Q: The target is a DUF5678 domain-containing protein from the TACK group. How does the starting minibinder sit on it?

Target: MTLVIKKIDEKKLREFKAEAIKRGLTLSEAINQAIDLWLSNTKGEDFEVEKERELNNKVFEELKDRLPKDKYIAIAKGKFLGAYDSLEDVSKALRGLEVKQAIVVKIDKDLPREGEWLTGSMLQ

Starting binder: SNYKPFAKINGLLIAEPPLPNMPHIQAVSDKKGKLPLVIMGSEDFKEILEKYAKEAKEDLKNYKWRKETHKIDGKNYTFYLFDLDEKIQ

Here is the predicted structure of the unmutated complex.
């Protein structure tokens, strides 16, 4: 397959070609390796987000019947971080943590409890 | 199973809502190391979504935000994205 790329950064291309020569690679081989790496890094980042989501979901499911109502609760890094009065407070709690994903939920005191939450969407 | 990935929006891997009939709120790391807070809901729950978005705009009044609409599985969803790392002075 032939690919034509316009507007490539000339300095980056020179450095890339020089490195390919240093490694004993054709330009095609070096480009294919770069594509593989780029795709692998994207997969690795998505995997870390999914891993944290899974941990946080387990914590949410364990605690959901005991969570305070009418407060923003935050779960991150597989831990219940706390219950907060505002999203700004949640933002502060998440800042400085290397969080890939966090669950943030406000359970309205006027909304249905667990049994009432199960109507419709949960029965599908 | 339960909390599968729902969508990928601008590189953000958005999870399925943990509670039915509620706008989904989550913080998800982007590729630049920022942690936007995302509030989303379907067109079927527009009034509830706008209520939660209004609360977020008030709570996060010092932060930039944007609104996006995306079609997912034939249905329109609205996303409010707040930049938790970029305060408005």
């Amino acid at each position: 397959m032939t690919l034509v790329i316009k507007k490539i950064d000339e300095k980056k291309l020179r450095e890339f070609k020089a490195e390919a020569i240093k490694r004993g690679l054709t330009l095609s081989e070096a480009i294919n390796q770069a594509i593989d790496l780029w795709l692998s890094n994207t997969k690795g980042e998505d995997f870390e987000v999914e891993k944290e989501r899974e941990l946080n979901n387990k914590v949410f499911e364990e605690l959901k019947d005991r969570l305070p109502k009418d407060k923003y609760i935050a779960i991150a890094k597989g831990k219940f971080l706390g219950a907060y009065d505002s999203l700004e407070d949640v933002s502060k709690a998440l800042r400085g943590l290397e969080v890939k994903q966090a669950i943030v939920v406000k359970i309205d005191k006027d909304l249905p409890r667990e049994g009432e939450w199960l109507t419709g969407s949960m029965l599908q | 199973s339960n909390y599968k990935p729902f969508a990928k929006i601008n590189g953000l891997l958005i999870a399925e809502p943990p509670l039915p009939n509620m706008p989904h709120i989550q913080a998800v790391s982007d590729k630049k190391g920022k942690l936007p807070l995302v509030i989303m809901g379907s067109e079927d729950f527009k009034e509830i979504l706008e209520k939660y978005a209004k609360e977020a705009k008030e709570d996060l009044k010092n932060y930039k935000w944007r609104k996006e609409t995306h079609k997912i599985d034939g249905k329109n969803y609205t996303f409010y994205l707040f930049d938790l790392d970029e305060k408005i002075q």

A: Structures and binding changes here are computed by a model, not measured. Binder A27 and S29 pair backbones with target A102 and K100 along a strand. Nearby, binder I25, L35 and L37 cover a hydrophobic patch including target V104, L94 and L87. The binder's first helix lies by target Y72 and K106, while its early residues meet the target helix carrying D46 and E50.

Q: The first candidate makes P18V and Y52W. Binder P18 rests on target F60, and Y52 grazes target K106 and D108. What happens?

A: The pair is predicted to weaken binding greatly. No reliable pose emerges, so neither edit can be blamed individually.

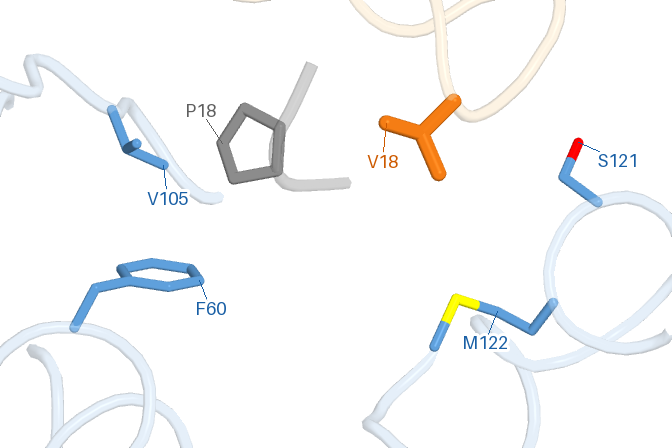
P18V overlaid on the earlier pose near F60 and V105, with the old side chain gray, the new one orange and target residues blue. Only one of the repeated predictions is pictured each time, with dashes for its possible hydrogen bonds; a bond that most other predictions lack is treated as absent in the text.

Q: What about Y52W with D59S? Binder D59 touches target S86 and L87, hydrogen-bonding to the latter's backbone.

A: This is predicted to strengthen binding and becomes the working design. W52 packs against target K106 and D108 and hydrogen-bonds to D108, while S59 makes little contact. The pose shifts, bringing binder I48 onto target D108 and D110. The larger ring may anchor the helix, though its contribution isn't isolated.

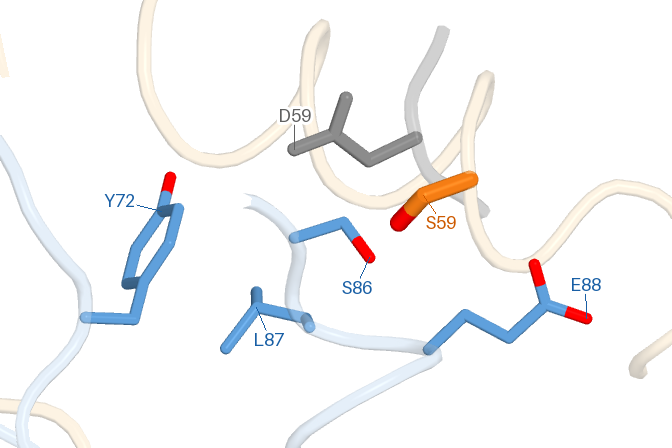
D59S beside target S86, L87 and E88.

Q: And H24W with L37M? Binder H24 brushes target I103, and L37 sits against target L87.

A: Predicted binding is essentially unchanged, so neither is kept. W24 finds no stable partner. M37 adds target V90, suggesting that a flexible hydrophobic chain fits without adding much.

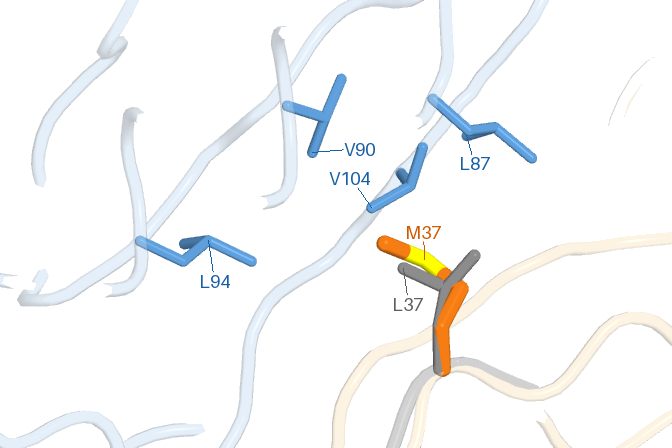
L37M near target L87 and V90.

Q: Take L35K and I48V. Binder L35 covers target L94 and V99; I48 meets target D108, D110 and L111.

A: The candidate is less likely to bind, by the model. K35 hardly reaches the hydrophobic patch, which probably suits a charge poorly, and the shorter V48 loses target D108.

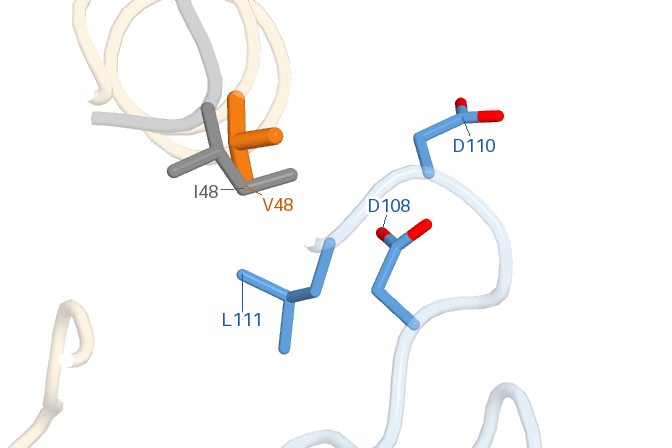
I48V alongside target D108, D110 and L111.

Q: How about F45L, K51E and L60I? Binder F45 touches target P112, K51 forms salt bridges with target D108 and D110, and L60 contacts target L87 and E88.

A: Together they are predicted to weaken binding sharply, leaving no dependable pose. Placing glutamate beside two aspartates is a plausible cause, though the other edits may contribute.

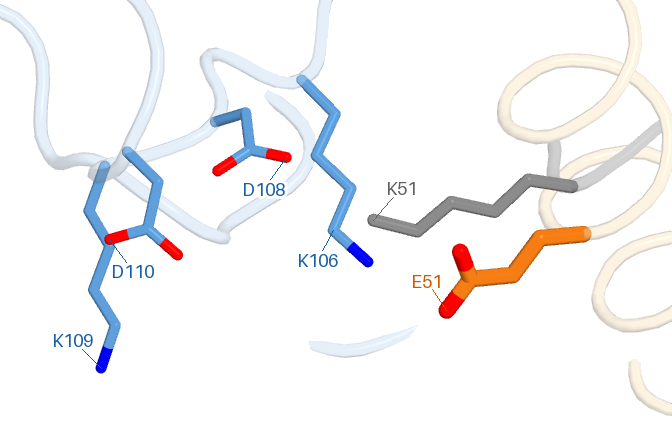
K51E among target K106, D108, K109 and D110.

Q: What of P18T and S59E? Binder P18 now contacts target F60 and I103, while S59 skims target S86 through E88.

A: By the model, this candidate is less likely to bind. E59 gains hydrogen bonds to target Y72 and L87's backbone, but T18 loses target I103, and the shifted pose takes binder I48 off both aspartates. Those losses may outweigh the new bonds.

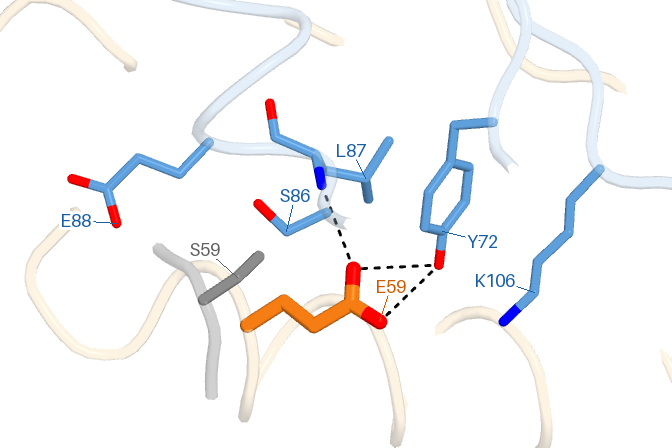
S59E near target Y72, S86 and L87.

Q: Suppose P18L comes with S29Q, where the binder's serine pairs backbones with target K100.

A: That is predicted to strengthen binding, and both edits enter the working design. L18 keeps target F60 and I103, while Q29 retains the pairing and adds another hydrogen bond to K100. Leucine's hydrophobic surface and glutamine's reach could each help.

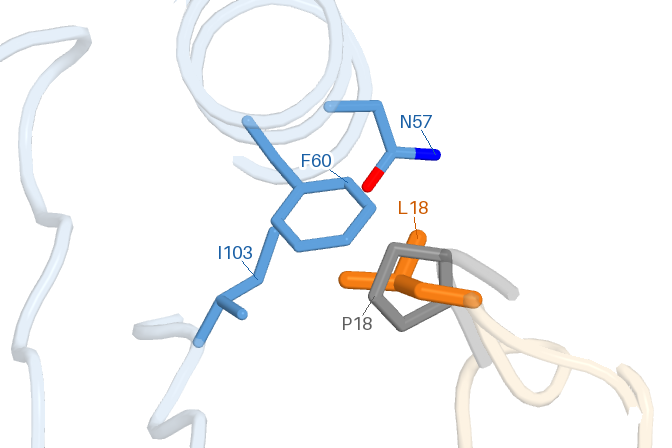
P18L beside target F60 and I103.

Q: What follows from L13P and L35Y? Binder L13 lies on target D46 and V49, and L35 on target L94 and V99.

A: The candidate is far less likely to bind, by the model, and has no trustworthy pose. Proline removes a backbone hydrogen-bond donor from a strand, and tyrosine may crowd the patch.

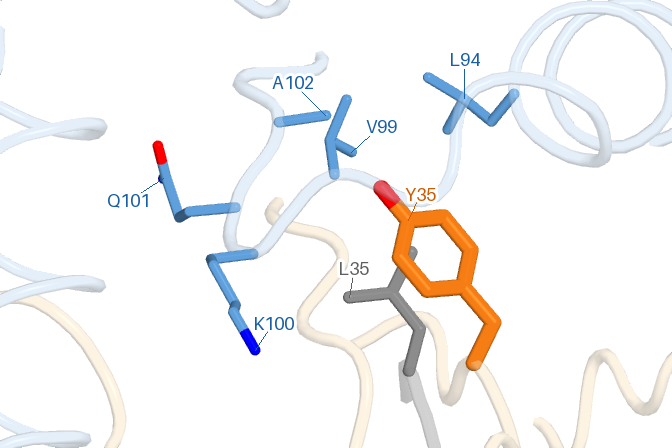
L35Y near target L94 and V99.

Q: Consider I25L, A27M and S59R. Binder I25 contacts target Y72 and V104, bonding to V104's backbone; A27 pairs with target A102; S59 lightly touches target S86 through E88.

A: These are predicted to weaken binding severely. With no convincing pose, the cause is uncertain, but reshaping two side chains on the pairing strand could obstruct its close approach.

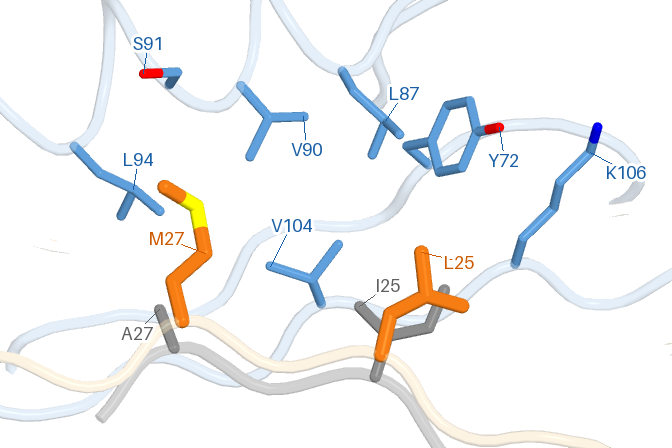
I25L and A27M near target Y72, L94 and V104.

Q: And Q29S with S42Y? Binder Q29 bonds to target K100, whereas S42 has no lasting target contact.

A: The combination is predicted to weaken binding greatly. S29 keeps the backbone pairing but loses the extra hydrogen bond, and Y42 finds no partner. That hardly explains so large a drop, since earlier working designs had S29.

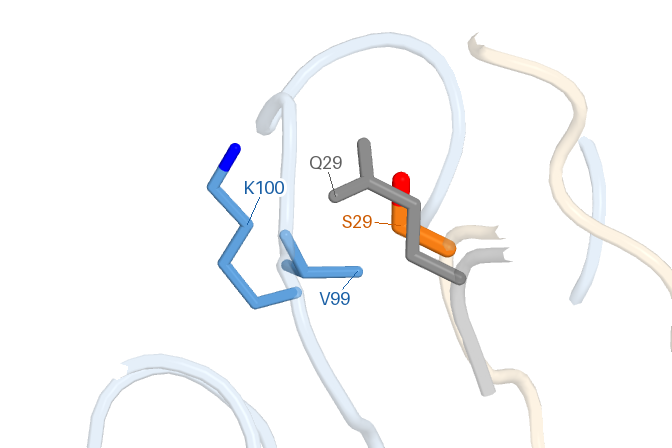
Q29S beside target V99 and K100.

Q: What about L37Y and S59Y? Binder L37 rests on target L87, and S59 grazes that same stretch.

A: By the model, the candidate is much less likely to bind, and its placement is unresolved. Two bulky rings around target L87 may be more than fits.

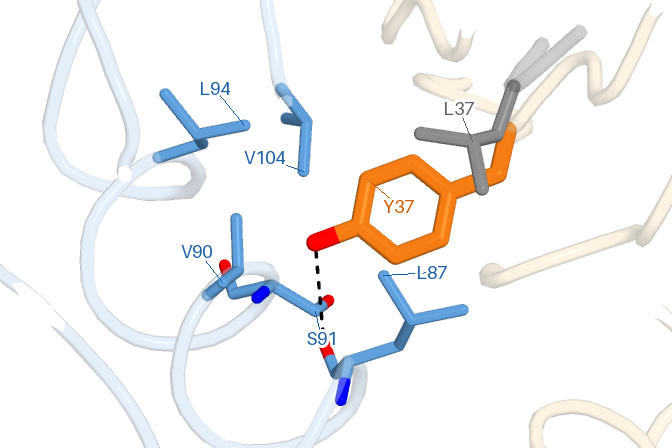
L37Y near target L87, V90 and L94.

Q: Take N2H, I48K and W52H. Binder N2 brushes target E50, I48 contacts target D108, and W52 lies against target K106 and D108, hydrogen-bonding to the aspartate.

A: They are predicted to weaken binding substantially. H2 has no stable contact, K48 scarcely reaches D108, and H52 keeps only K106. Binder K51 also loses both salt bridges, suggesting that the helix needs its larger nonpolar surfaces to stay seated.

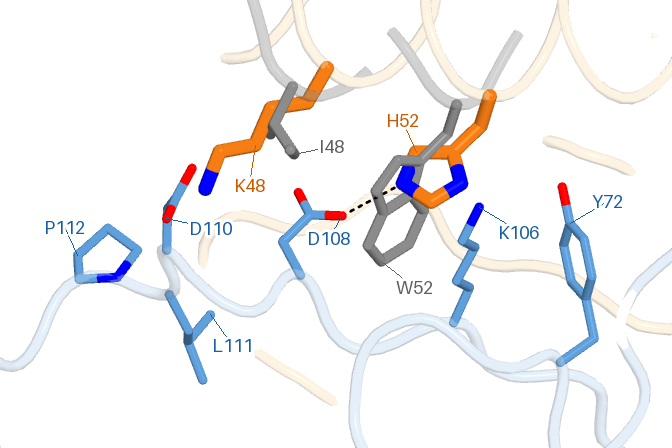
W52H and I48K near target K106, D108 and D110.

Q: How do L35M and D85G fare? Binder L35 covers target L94 and V99, while D85 has no regular target partner.

A: This candidate is far less likely to bind, by the model, with no credible pose. Leucine's shape may matter, or glycine may loosen the binder's loop.

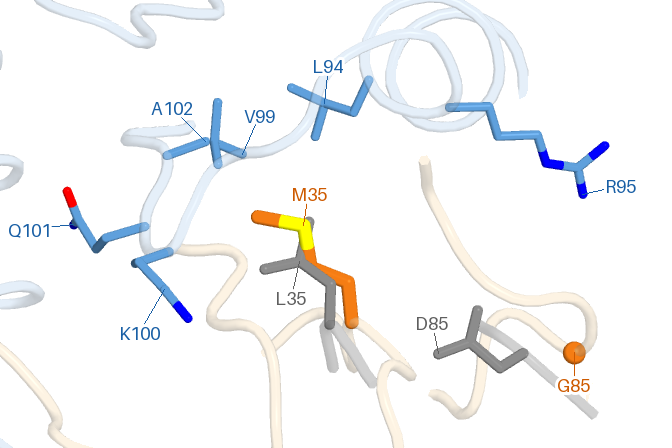
L35M and D85G with target L94, R95 and V99.

Q: And N2L with Y3A? Binder N2 skims target E50; Y3 now lies against target E50 and R53, hydrogen-bonding to R53.

A: The pair is predicted to weaken binding. L2 only brushes target R53 and E54, and A3 retains little contact, probably because it lacks tyrosine's ring and hydroxyl.

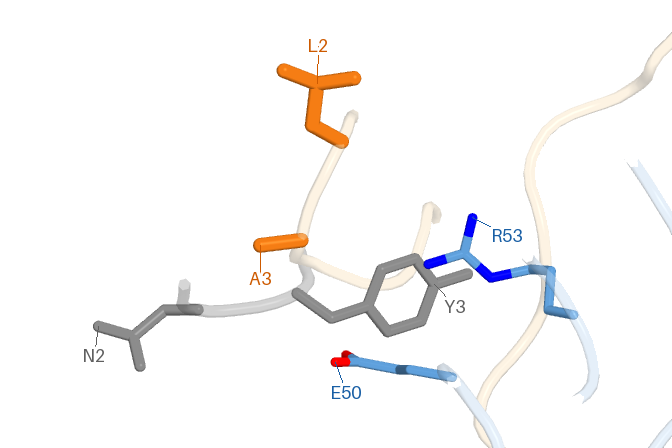
Y3A and N2L beside target E50 and R53.

Q: What of L13S, L18P and A27V? Binder L13 touches target D46 and V49, L18 touches target F60 and I103, and A27 pairs with target A102.

A: The candidate is less likely to bind, by the model. S13 hydrogen-bonds to D46 but loses V49, and P18 loses I103. V27 reaches target L94 while binder L35 loses it. Reduced hydrophobic coverage may be responsible.

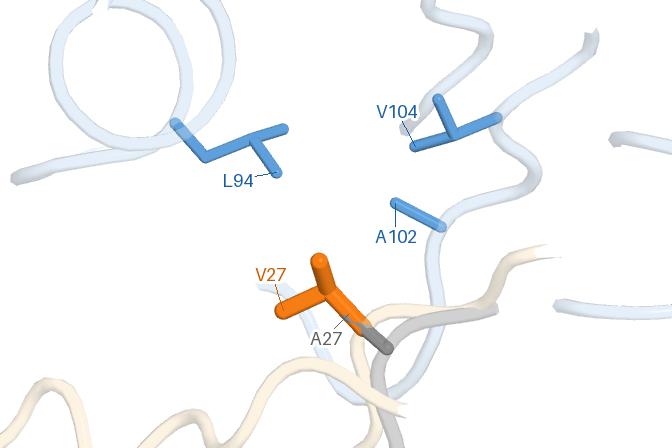
A27V near target L94, A102 and V104.

Q: Consider L18V, P36K and S42Y. Binder L18 sits on target F60 and I103; neither P36 nor S42 consistently touches the target.

A: These are predicted to strengthen binding, and all join the working design. V18 keeps both contacts, while K36 and Y42 make no lasting ones. Binder I48 regains target D110, and S59 bonds to target E88's backbone, so the benefit may be indirect. V18 and Y42 each appeared in a much poorer candidate, so context seems to matter.

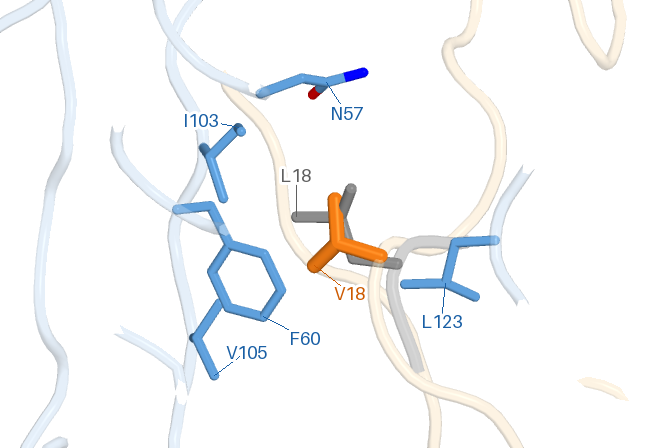
L18V beside target F60 and I103.

Q: What about L13V, I25M and Y63F? Binder L13 contacts target D46 and V49, I25 meets target Y72 and V104, and Y63 hydrogen-bonds to target R95.

A: They are predicted to weaken binding. M25 preserves its contacts, but V13 loses D46, and F63 lacks the hydroxyl that bonded to R95. Those losses are the likelier explanation.

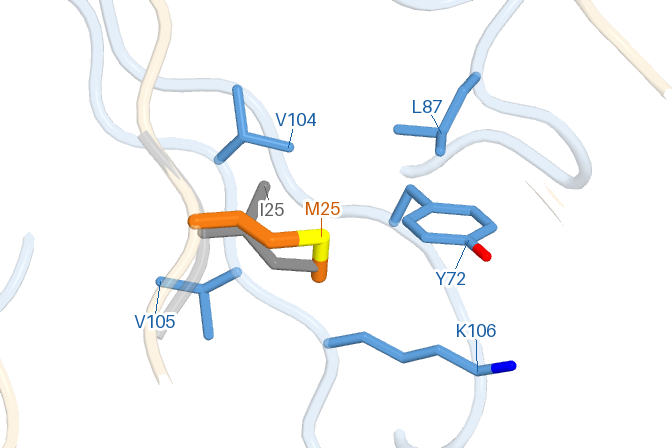
I25M near target Y72 and V104.

Q: Which design comes out best overall?

A: The working design carrying P18V, S29Q, P36K, S42Y, Y52W and D59S. By the model, it is far more likely to bind than the start, and its predicted interface is confident.

Final binder: SNYKPFAKINGLLIAEPVLPNMPHIQAVQDKKGKLKLVIMGYEDFKEILEKWAKEAKESLKNYKWRKETHKIDGKNYTFYLFDLDEKIQ

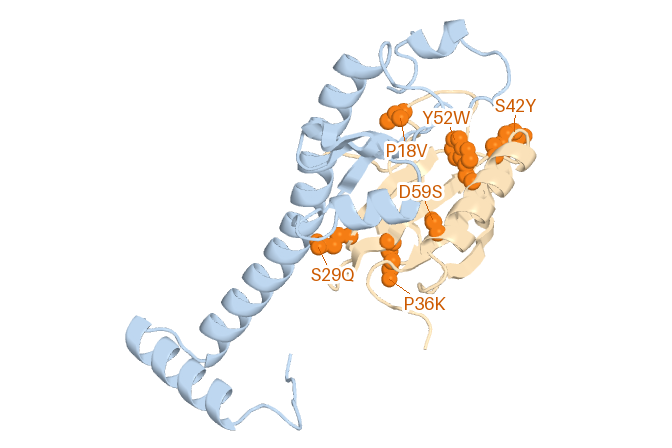
The final complex, with the target pale blue, the binder pale orange and side chains differing from the start as orange spheres.

Q: What does this target want from a binder?

A: The predictions favor backbone pairing from binder I25, A27 and Q29 to target V104, A102 and K100, supported by leucines at binder 35 and 37 on the hydrophobic patch. They favor valine or leucine at binder 18 against target F60 and I103, and leucine at 13 against target V49. On the binder's helix, I48, K51 and W52 suit the target loop around D108, with a small serine at 59. Binder Y3 and Y63 supply tyrosines beside target R53 and R95.

Most edits were combined, so the warnings are tentative. The predictions discourage charge or large rings on the hydrophobic patch, proline at binder 13, an acid at 51, bulk at 59, and trimming the side chains at 3, 48 or 52.